The site in question on inositol-phosphate phosphatase, from Euteleostomi, poses a problem of mixed chemistry. Its helices present aliphatic side chains and small alanines right beside hydroxyl groups and carboxylates, so a binder has to cover nonpolar surface without stripping water from polar groups and leaving them unpaired.

The target sequence is: MDMVQLEEEGIGYRDLSKALVLTEIGPKRDPATLKLFLSNMERLLHAKAHGVRVIGSSTLALCHLASGAADAYYQFGLHCWDLAAATVIIREAGGIVMDTSGGPLDLMSCRVVAAGTREMATLIARALQTINYGRDDEK

The starting design, a 71-residue minibinder, is: LRRFLLLALRMVSRWDPRGSERDLLRDIRAALRRRGLPEELQRDLVLAAGQLAREIRSGQITGEQVEAVYN

Predicted complex (target, then binder):
Amino acid sequence: MDMVQLEEEGIGYRDLSKALVLTEIGPKRDPATLKLFLSNMERLLHAKAHGVRVIGSSTLALCHLASGAADAYYQFGLHCWDLAAATVIIREAGGIVMDTSGGPLDLMSCRVVAAGTREMATLIARALQTINYGRDDEK
Amino acid sequence: LRRFLLLALRMVSRWDPRGSERDLLRDIRAALRRRGLPEELQRDLVLAAGQLAREIRSGQITGEQVEAVYN
């Protein structure tokens, strides 16, 4: 609610405030996809994330977020069955899940942002470029 | 809320990966039920625990990495 009144200080609200952000690389490894993955890490670091970390397990990373050991998570290429479980864990911990566009989570879109607050999740979503993995309900 | 997640994670981290995943998940669900967790949430935490157990069995992660979540 204070975002508008902090327009000059709003650069600070667009700032990730040294958040620890978790992610996973995803299954597509072609040069164009890897460039987008690396670009997203750079975008978050420019937005003052403390770090962007790859754990090696999306479920484990979401458990770290739910326990408070990390501040945010995003991934492209995460299947709907993983998204469903992730949604419950994060919502049960009091957190927020959304699509990487900033809109409502779409279980079939193979993409997610999660964070402890809507503000953090929205900031992450705004910083990201989409990596297209298609949808689980197509094919 | 987080206490139930950490309980489930503790049980997964101590599980012998040569053992029965079904028995592990049954035991986790029973522990959550005894503490009054609603049935829907029991199911969802058990699904997450099963995913971690399969990842431990396959070598994708270790029990120590799961233990690190609650320490």

All structures and outcomes here are computed predictions, and none comes from an experiment. Each candidate carries mutations in the binder and is compared with the baseline, the best design up to that point.

The first candidate is Leu41Val+Leu52Glu, and its predicted affinity is much lower. In the baseline's third helix, Leu41 rests against target Glu92, and Leu52 covers target Thr59 and Leu60. The mutant cannot be placed reliably on the target. A carboxylate against a leucine is a plausible cause, but the shorter side chain at binder position 41 may also contribute.

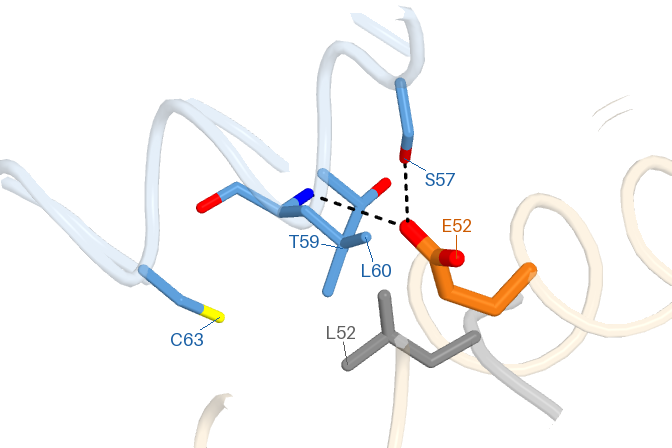
Leu52Glu beside target Ser57, Thr59, Leu60 and Cys63, with the old side chain gray, the new one orange and target residues blue. Only one of the repeated predictions is pictured each time, with dashes for its possible hydrogen bonds; the text goes by what most predictions agree on, which may be fewer bonds.

Arg2Thr+Glu55Asn is predicted to be harmful. It replaces a loop arginine that lies against target Ser67 and a third-helix glutamate that hydrogen bonds to target Ser57. Asparagine might be too short to keep that bond, although without a dependable model of the complex neither mutation can be singled out.

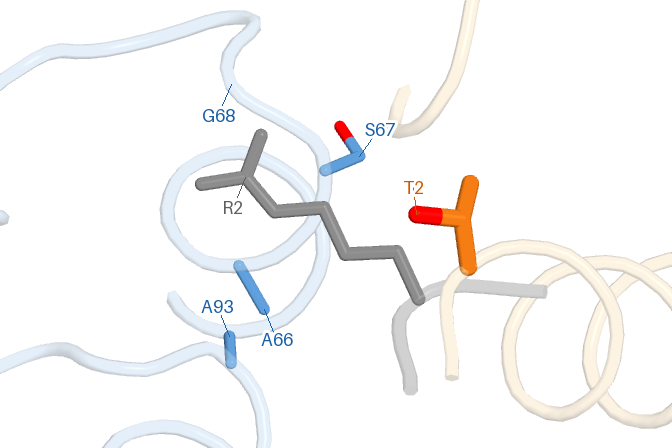
Arg2Thr, overlaid on the baseline pose, near target Ala66, Ser67, Gly68 and Ala93.

With Ala48Leu, predicted affinity is much higher, and this becomes the baseline. The alanine, in the third helix, reaches only target Ile89, whereas leucine spans Thr59, Ala86 and Ile89. It probably fills a mostly nonpolar space that a methyl group leaves empty. Elsewhere, binder Leu1 gains target Ile89 and Ala93, and binder Leu5 meets target Ser67, suggesting a closer fit overall.

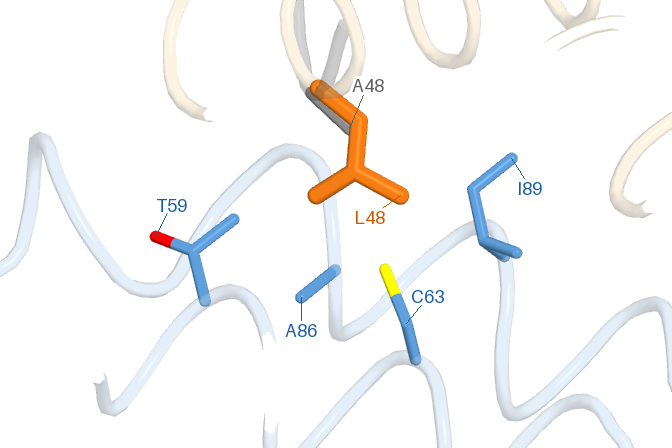
Ala48Leu among target Thr59, Cys63, Ala86 and Ile89.

Gln65Glu+Val66Ser, in the fourth helix, is computed to be strongly unfavorable. Both positions only graze target Leu60, before and after. However, binder Ile61 loses its packing on that leucine, and binder Val69 loses both it and target His64. Added charge and polarity may unsettle the helix that holds these neighbors in place, so even peripheral residues can matter.

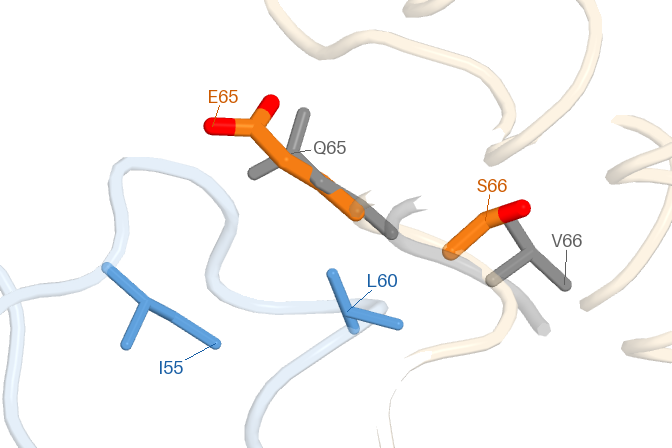
Gln65Glu+Val66Ser with target Ile55 and Leu60.

Arg2Phe is predicted to be harmless but no improvement, so the baseline stays. The ring lies against target Ser67 just as the arginine does, which suggests the positive charge is dispensable. Farther away, binder Gln51 gains hydrogen bonds while binder Asp44 and Ile61 lose some packing.

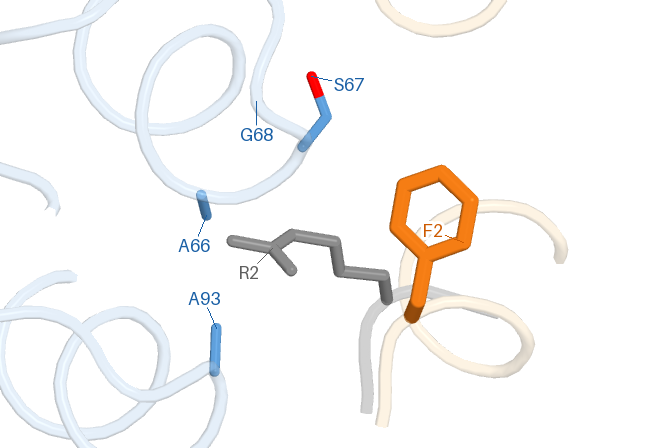
Arg2Phe near target Ala66, Ser67, Gly68 and Ala93.

Arg2Gln leaves predicted affinity essentially unchanged and is not kept. Glutamine retains the contact with target Ser67 and adds a hydrogen bond to the backbone of target Ala66. A bond from a terminal loop may be worth little more than the bonds to water it replaces.

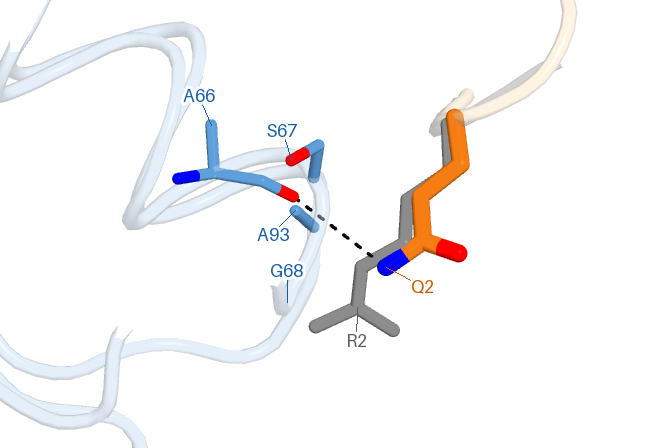
Arg2Gln alongside target Ala66, Ser67, Gly68 and Ala93.

For Leu52Phe, predicted affinity is far lower. Leucine sits on target Thr59 and Leu60, while the phenylalanine variant has no trustworthy bound arrangement. Both side chains are hydrophobic, so the likely problem is shape: a broad, rigid ring may not fit where a branched chain does.

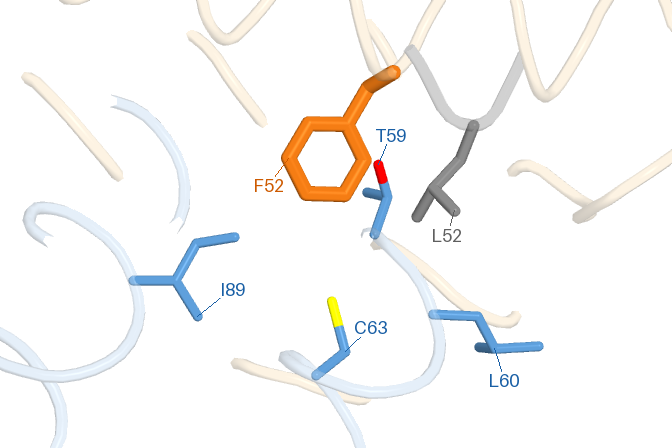
Leu52Phe with target Thr59, Leu60, Cys63 and Ile89.

Glu40Tyr+Leu45Phe, both in the third helix, is predicted to be helpful and is carried forward. The glutamate has no consistent partner, and the tyrosine just brushes target Glu92. Phenylalanine takes over the leucine's contact with target Ile89. Binder Gln51 also gains hydrogen bonds to target Thr59 and the Asp82 backbone, while binder Ile61 slips off target Leu60. Fuller coverage of the isoleucine or less repulsion between acids could explain the gain, but the two are not tested apart.

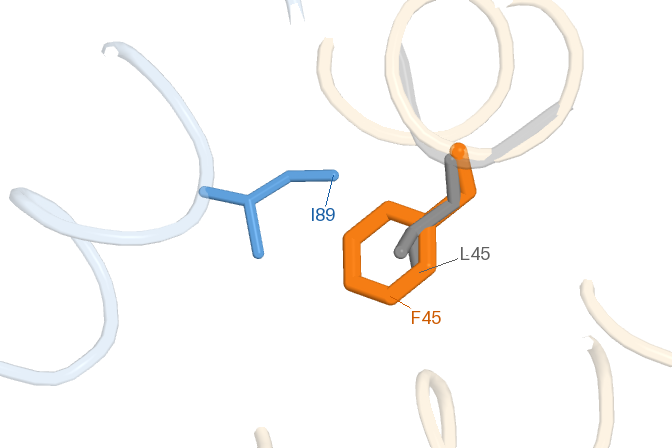
Leu45Phe next to target Ile89.

Leu48Gln is computed to be highly unfavorable. In this baseline the leucine touches target Thr59, Cys63 and Ile89. Glutamine keeps Ile89 but trades the other two for target Ala85 and Ala86, and binder Gln51 loses its backbone hydrogen bond. As the side chains are similar in size, the penalty probably comes from burying an amide among nonpolar groups.

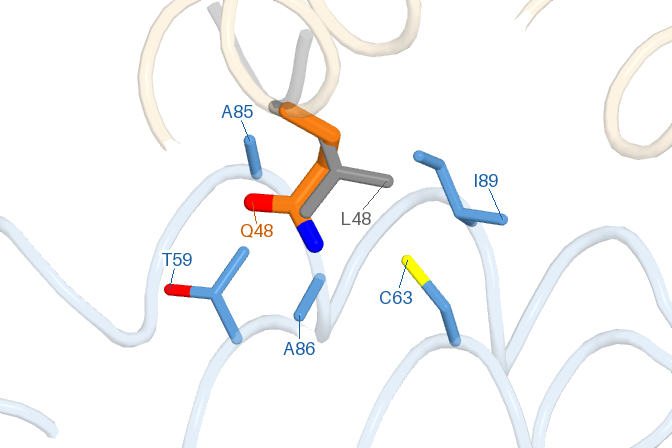
Leu48Gln amid target Thr59, Cys63, Ala85, Ala86 and Ile89.

Leu1Met+Gln51Leu gives a much lower predicted affinity. At the binder's N terminus, methionine keeps target Glu92 but lets go of Ile89 and Ala93. In the third helix, the new leucine still touches target Thr59 but cannot hydrogen bond to it or to the Asp82 backbone. Either loss could be costly, and this pair alone does not separate them.

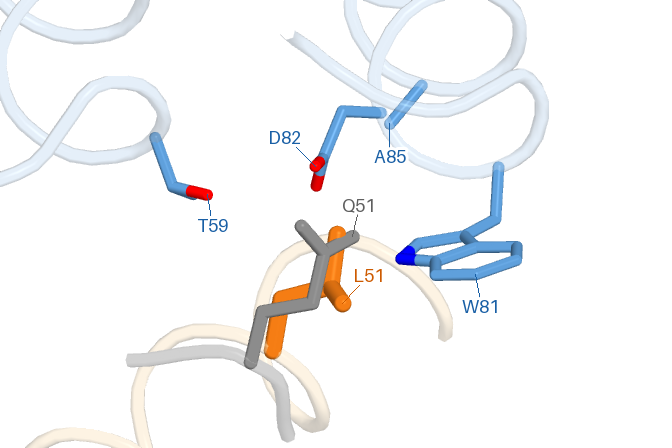
Gln51Leu facing target Thr59, Trp81, Asp82 and Ala85.

Arg2Ser is computed to be neutral, and arginine remains. Here the baseline arginine hydrogen bonds to the backbone of target Ser67, whereas serine makes no lasting contact, and binder Leu1 loses target Ile89. Neither interaction seems to contribute much.

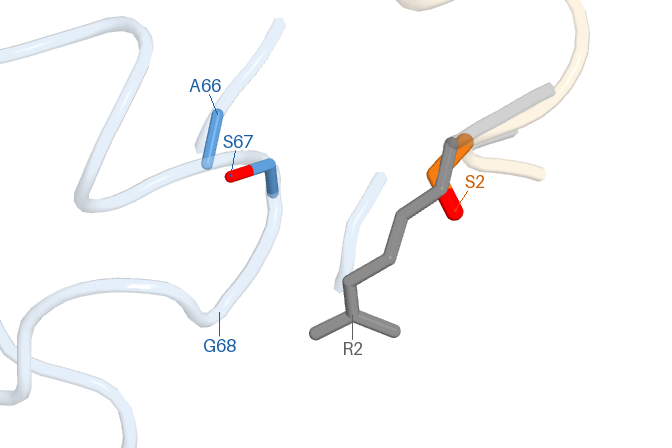
Arg2Ser near target Ala66, Ser67 and Gly68.

Leu1Met on its own is computed to be favorable and joins the baseline. Leucine touches target Ile89, Glu92 and Ala93, and methionine only the latter two, so the contacts do not explain the gain. The result does point to Gln51Leu as the damaging half of the earlier pair, perhaps because it puts hydrocarbon against polar target groups.

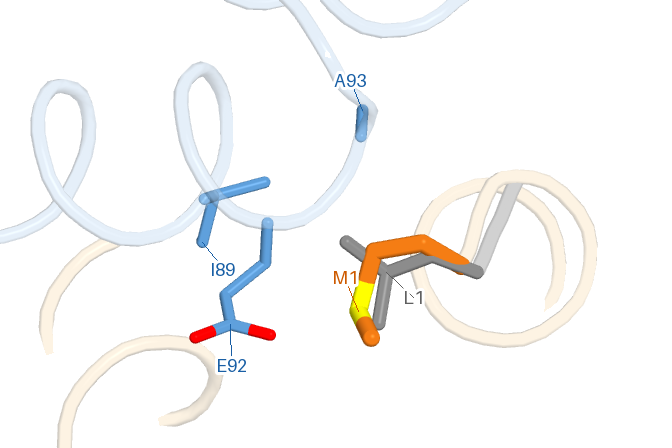
Leu1Met with target Ile89, Glu92 and Ala93.

With Leu6Phe+Leu47Gln, predicted affinity is higher, and both mutations are kept. In the first helix, phenylalanine turns a glancing contact with target Ser67 into proper packing. In the third, where leucine scarcely reaches target Ala85, glutamine lies against it and hydrogen bonds to the backbone of target Trp81. Binder Gln51 also settles against target Asp82, while binder Val69 leaves target Leu60. The larger ring, the newly paired amide or both could be responsible.

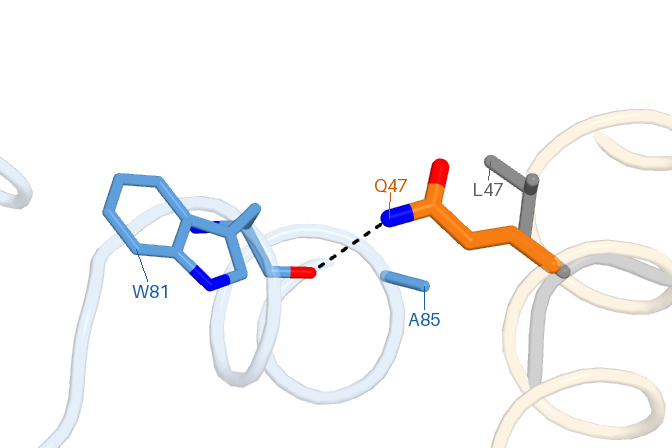
Leu47Gln beside target Trp81 and Ala85.

Asp44Ala+Gln51Asn makes no appreciable difference to predicted affinity, so the baseline stands. Alanine keeps the aspartate's contacts with target Ala85 and Val88 and adds Ile89. The shorter asparagine touches target Thr59 but lacks the glutamine's hydrogen bonds. Meanwhile, binder Tyr40 reaches target Val88 and bonds to Glu92. Gains may be offsetting losses, or staying polar at binder position 51 may matter more than making those particular bonds.

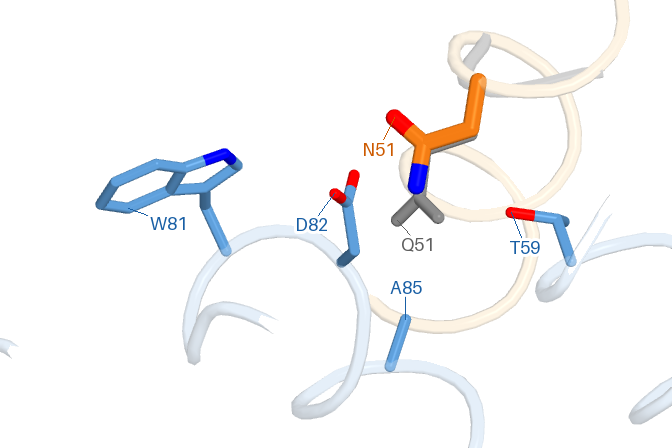
Gln51Asn facing target Thr59, Trp81, Asp82 and Ala85.

Ile61Trp+Ala68Gln is predicted to be very harmful. The isoleucine, in the loop before the fourth helix, lightly touches target Ser57 and Leu60, and the alanine, within that helix, skims target His64. The mutant has no reliable placement to inspect. Both replacements are larger, so crowding at the interface or within the binder is one possibility.

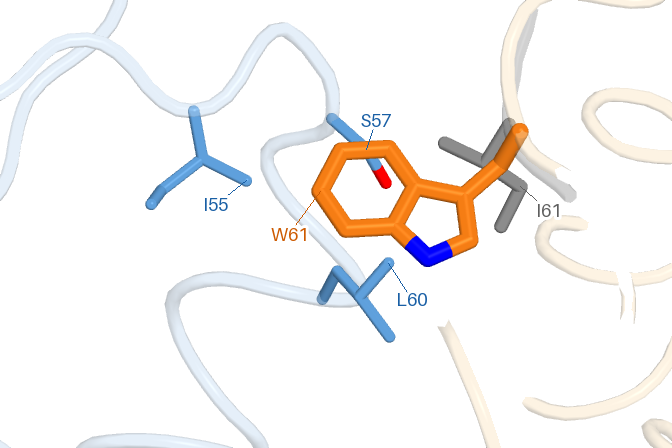
Ile61Trp near target Ile55, Ser57 and Leu60.

For Leu52Phe+Gln60Tyr, predicted affinity is sharply lower. Phenylalanine keeps target Thr59 and Leu60 and adds Cys63. The loop tyrosine preserves the glutamine's hydrogen bond to the target Gly56 backbone and lies over Gly56 and Ser57. Yet binder Leu5, Leu9 and Leu48 lose target Ala66, Cys63 and Ala86, respectively. The added bulk may prop the interface apart, which would fit the result for Leu52Phe alone.

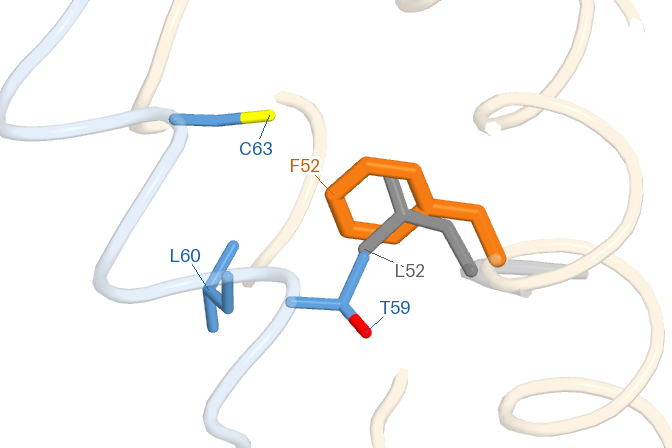
Leu52Phe against target Thr59, Leu60 and Cys63.

Leu48Tyr+Val66Leu is computed to be unfavorable and is dropped. Tyrosine keeps all the leucine's partners, adds target Ala85 and hydrogen bonds to the target Thr59 backbone, while binder position 66 still only grazes target Leu60. Some contacts appear elsewhere, but binder Gln51 loses target Asp82 and binder Leu5 loses target Ala66. The ring may be displacing useful neighbors, though Val66Leu cannot be excluded as a cause.

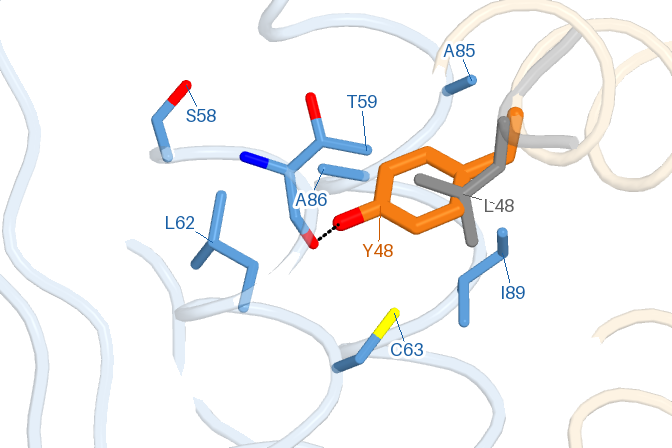
Leu48Tyr among target residues including Thr59, Cys63, Ala85, Ala86 and Ile89.

The best design overall is the start plus Leu1Met+Leu6Phe+Glu40Tyr+Leu45Phe+Leu47Gln+Ala48Leu. Its predicted affinity is much higher than that of the start, and its interface is modelled with confidence.

Its sequence is: MRRFLFLALRMVSRWDPRGSERDLLRDIRAALRRRGLPEYLQRDFVQLAGQLAREIRSGQITGEQVEAVYN

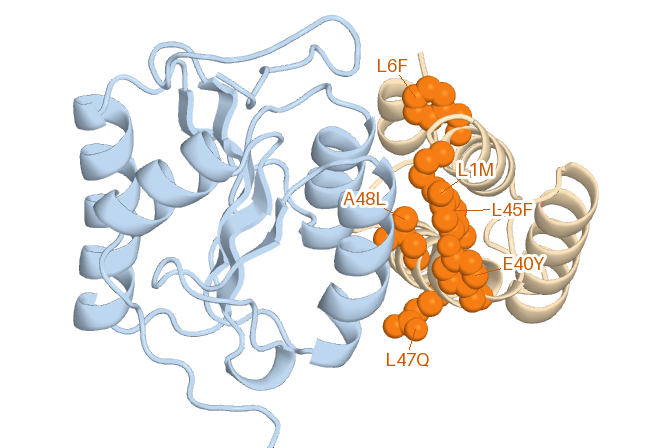
The final complex, with the target pale blue, the binder pale orange and side chains that differ from the start as orange spheres.

Against this target, the predictions favor an aliphatic center on the binder's third helix: Leu48 against target Thr59, Cys63, Ala86 and Ile89, and Leu52 over target Thr59 and Leu60. Around it they favor Met1 by target Glu92 and Ala93, and designs with Phe45 on target Ile89 and Phe6 on target Ser67, although each ring is tested only alongside another mutation.

Where the target offers hydroxyls and backbone, the favored design answers with polar side chains. Binder Gln47 bonds to target Trp81, Gln51 to target Thr59 and Asp82, and Glu55 to target Ser57 and Thr59. Binder position 2 tolerates aromatic, amide and small side chains alike.

The predictions argue against alanine or glutamine at binder position 48, phenylalanine at 52 and leucine at 51. Less certainly, because the evidence comes from paired mutations, they also disfavor tyrosine at 48, an acid at 52, extra bulk at 61 and 68, and added polarity at 65 and 66.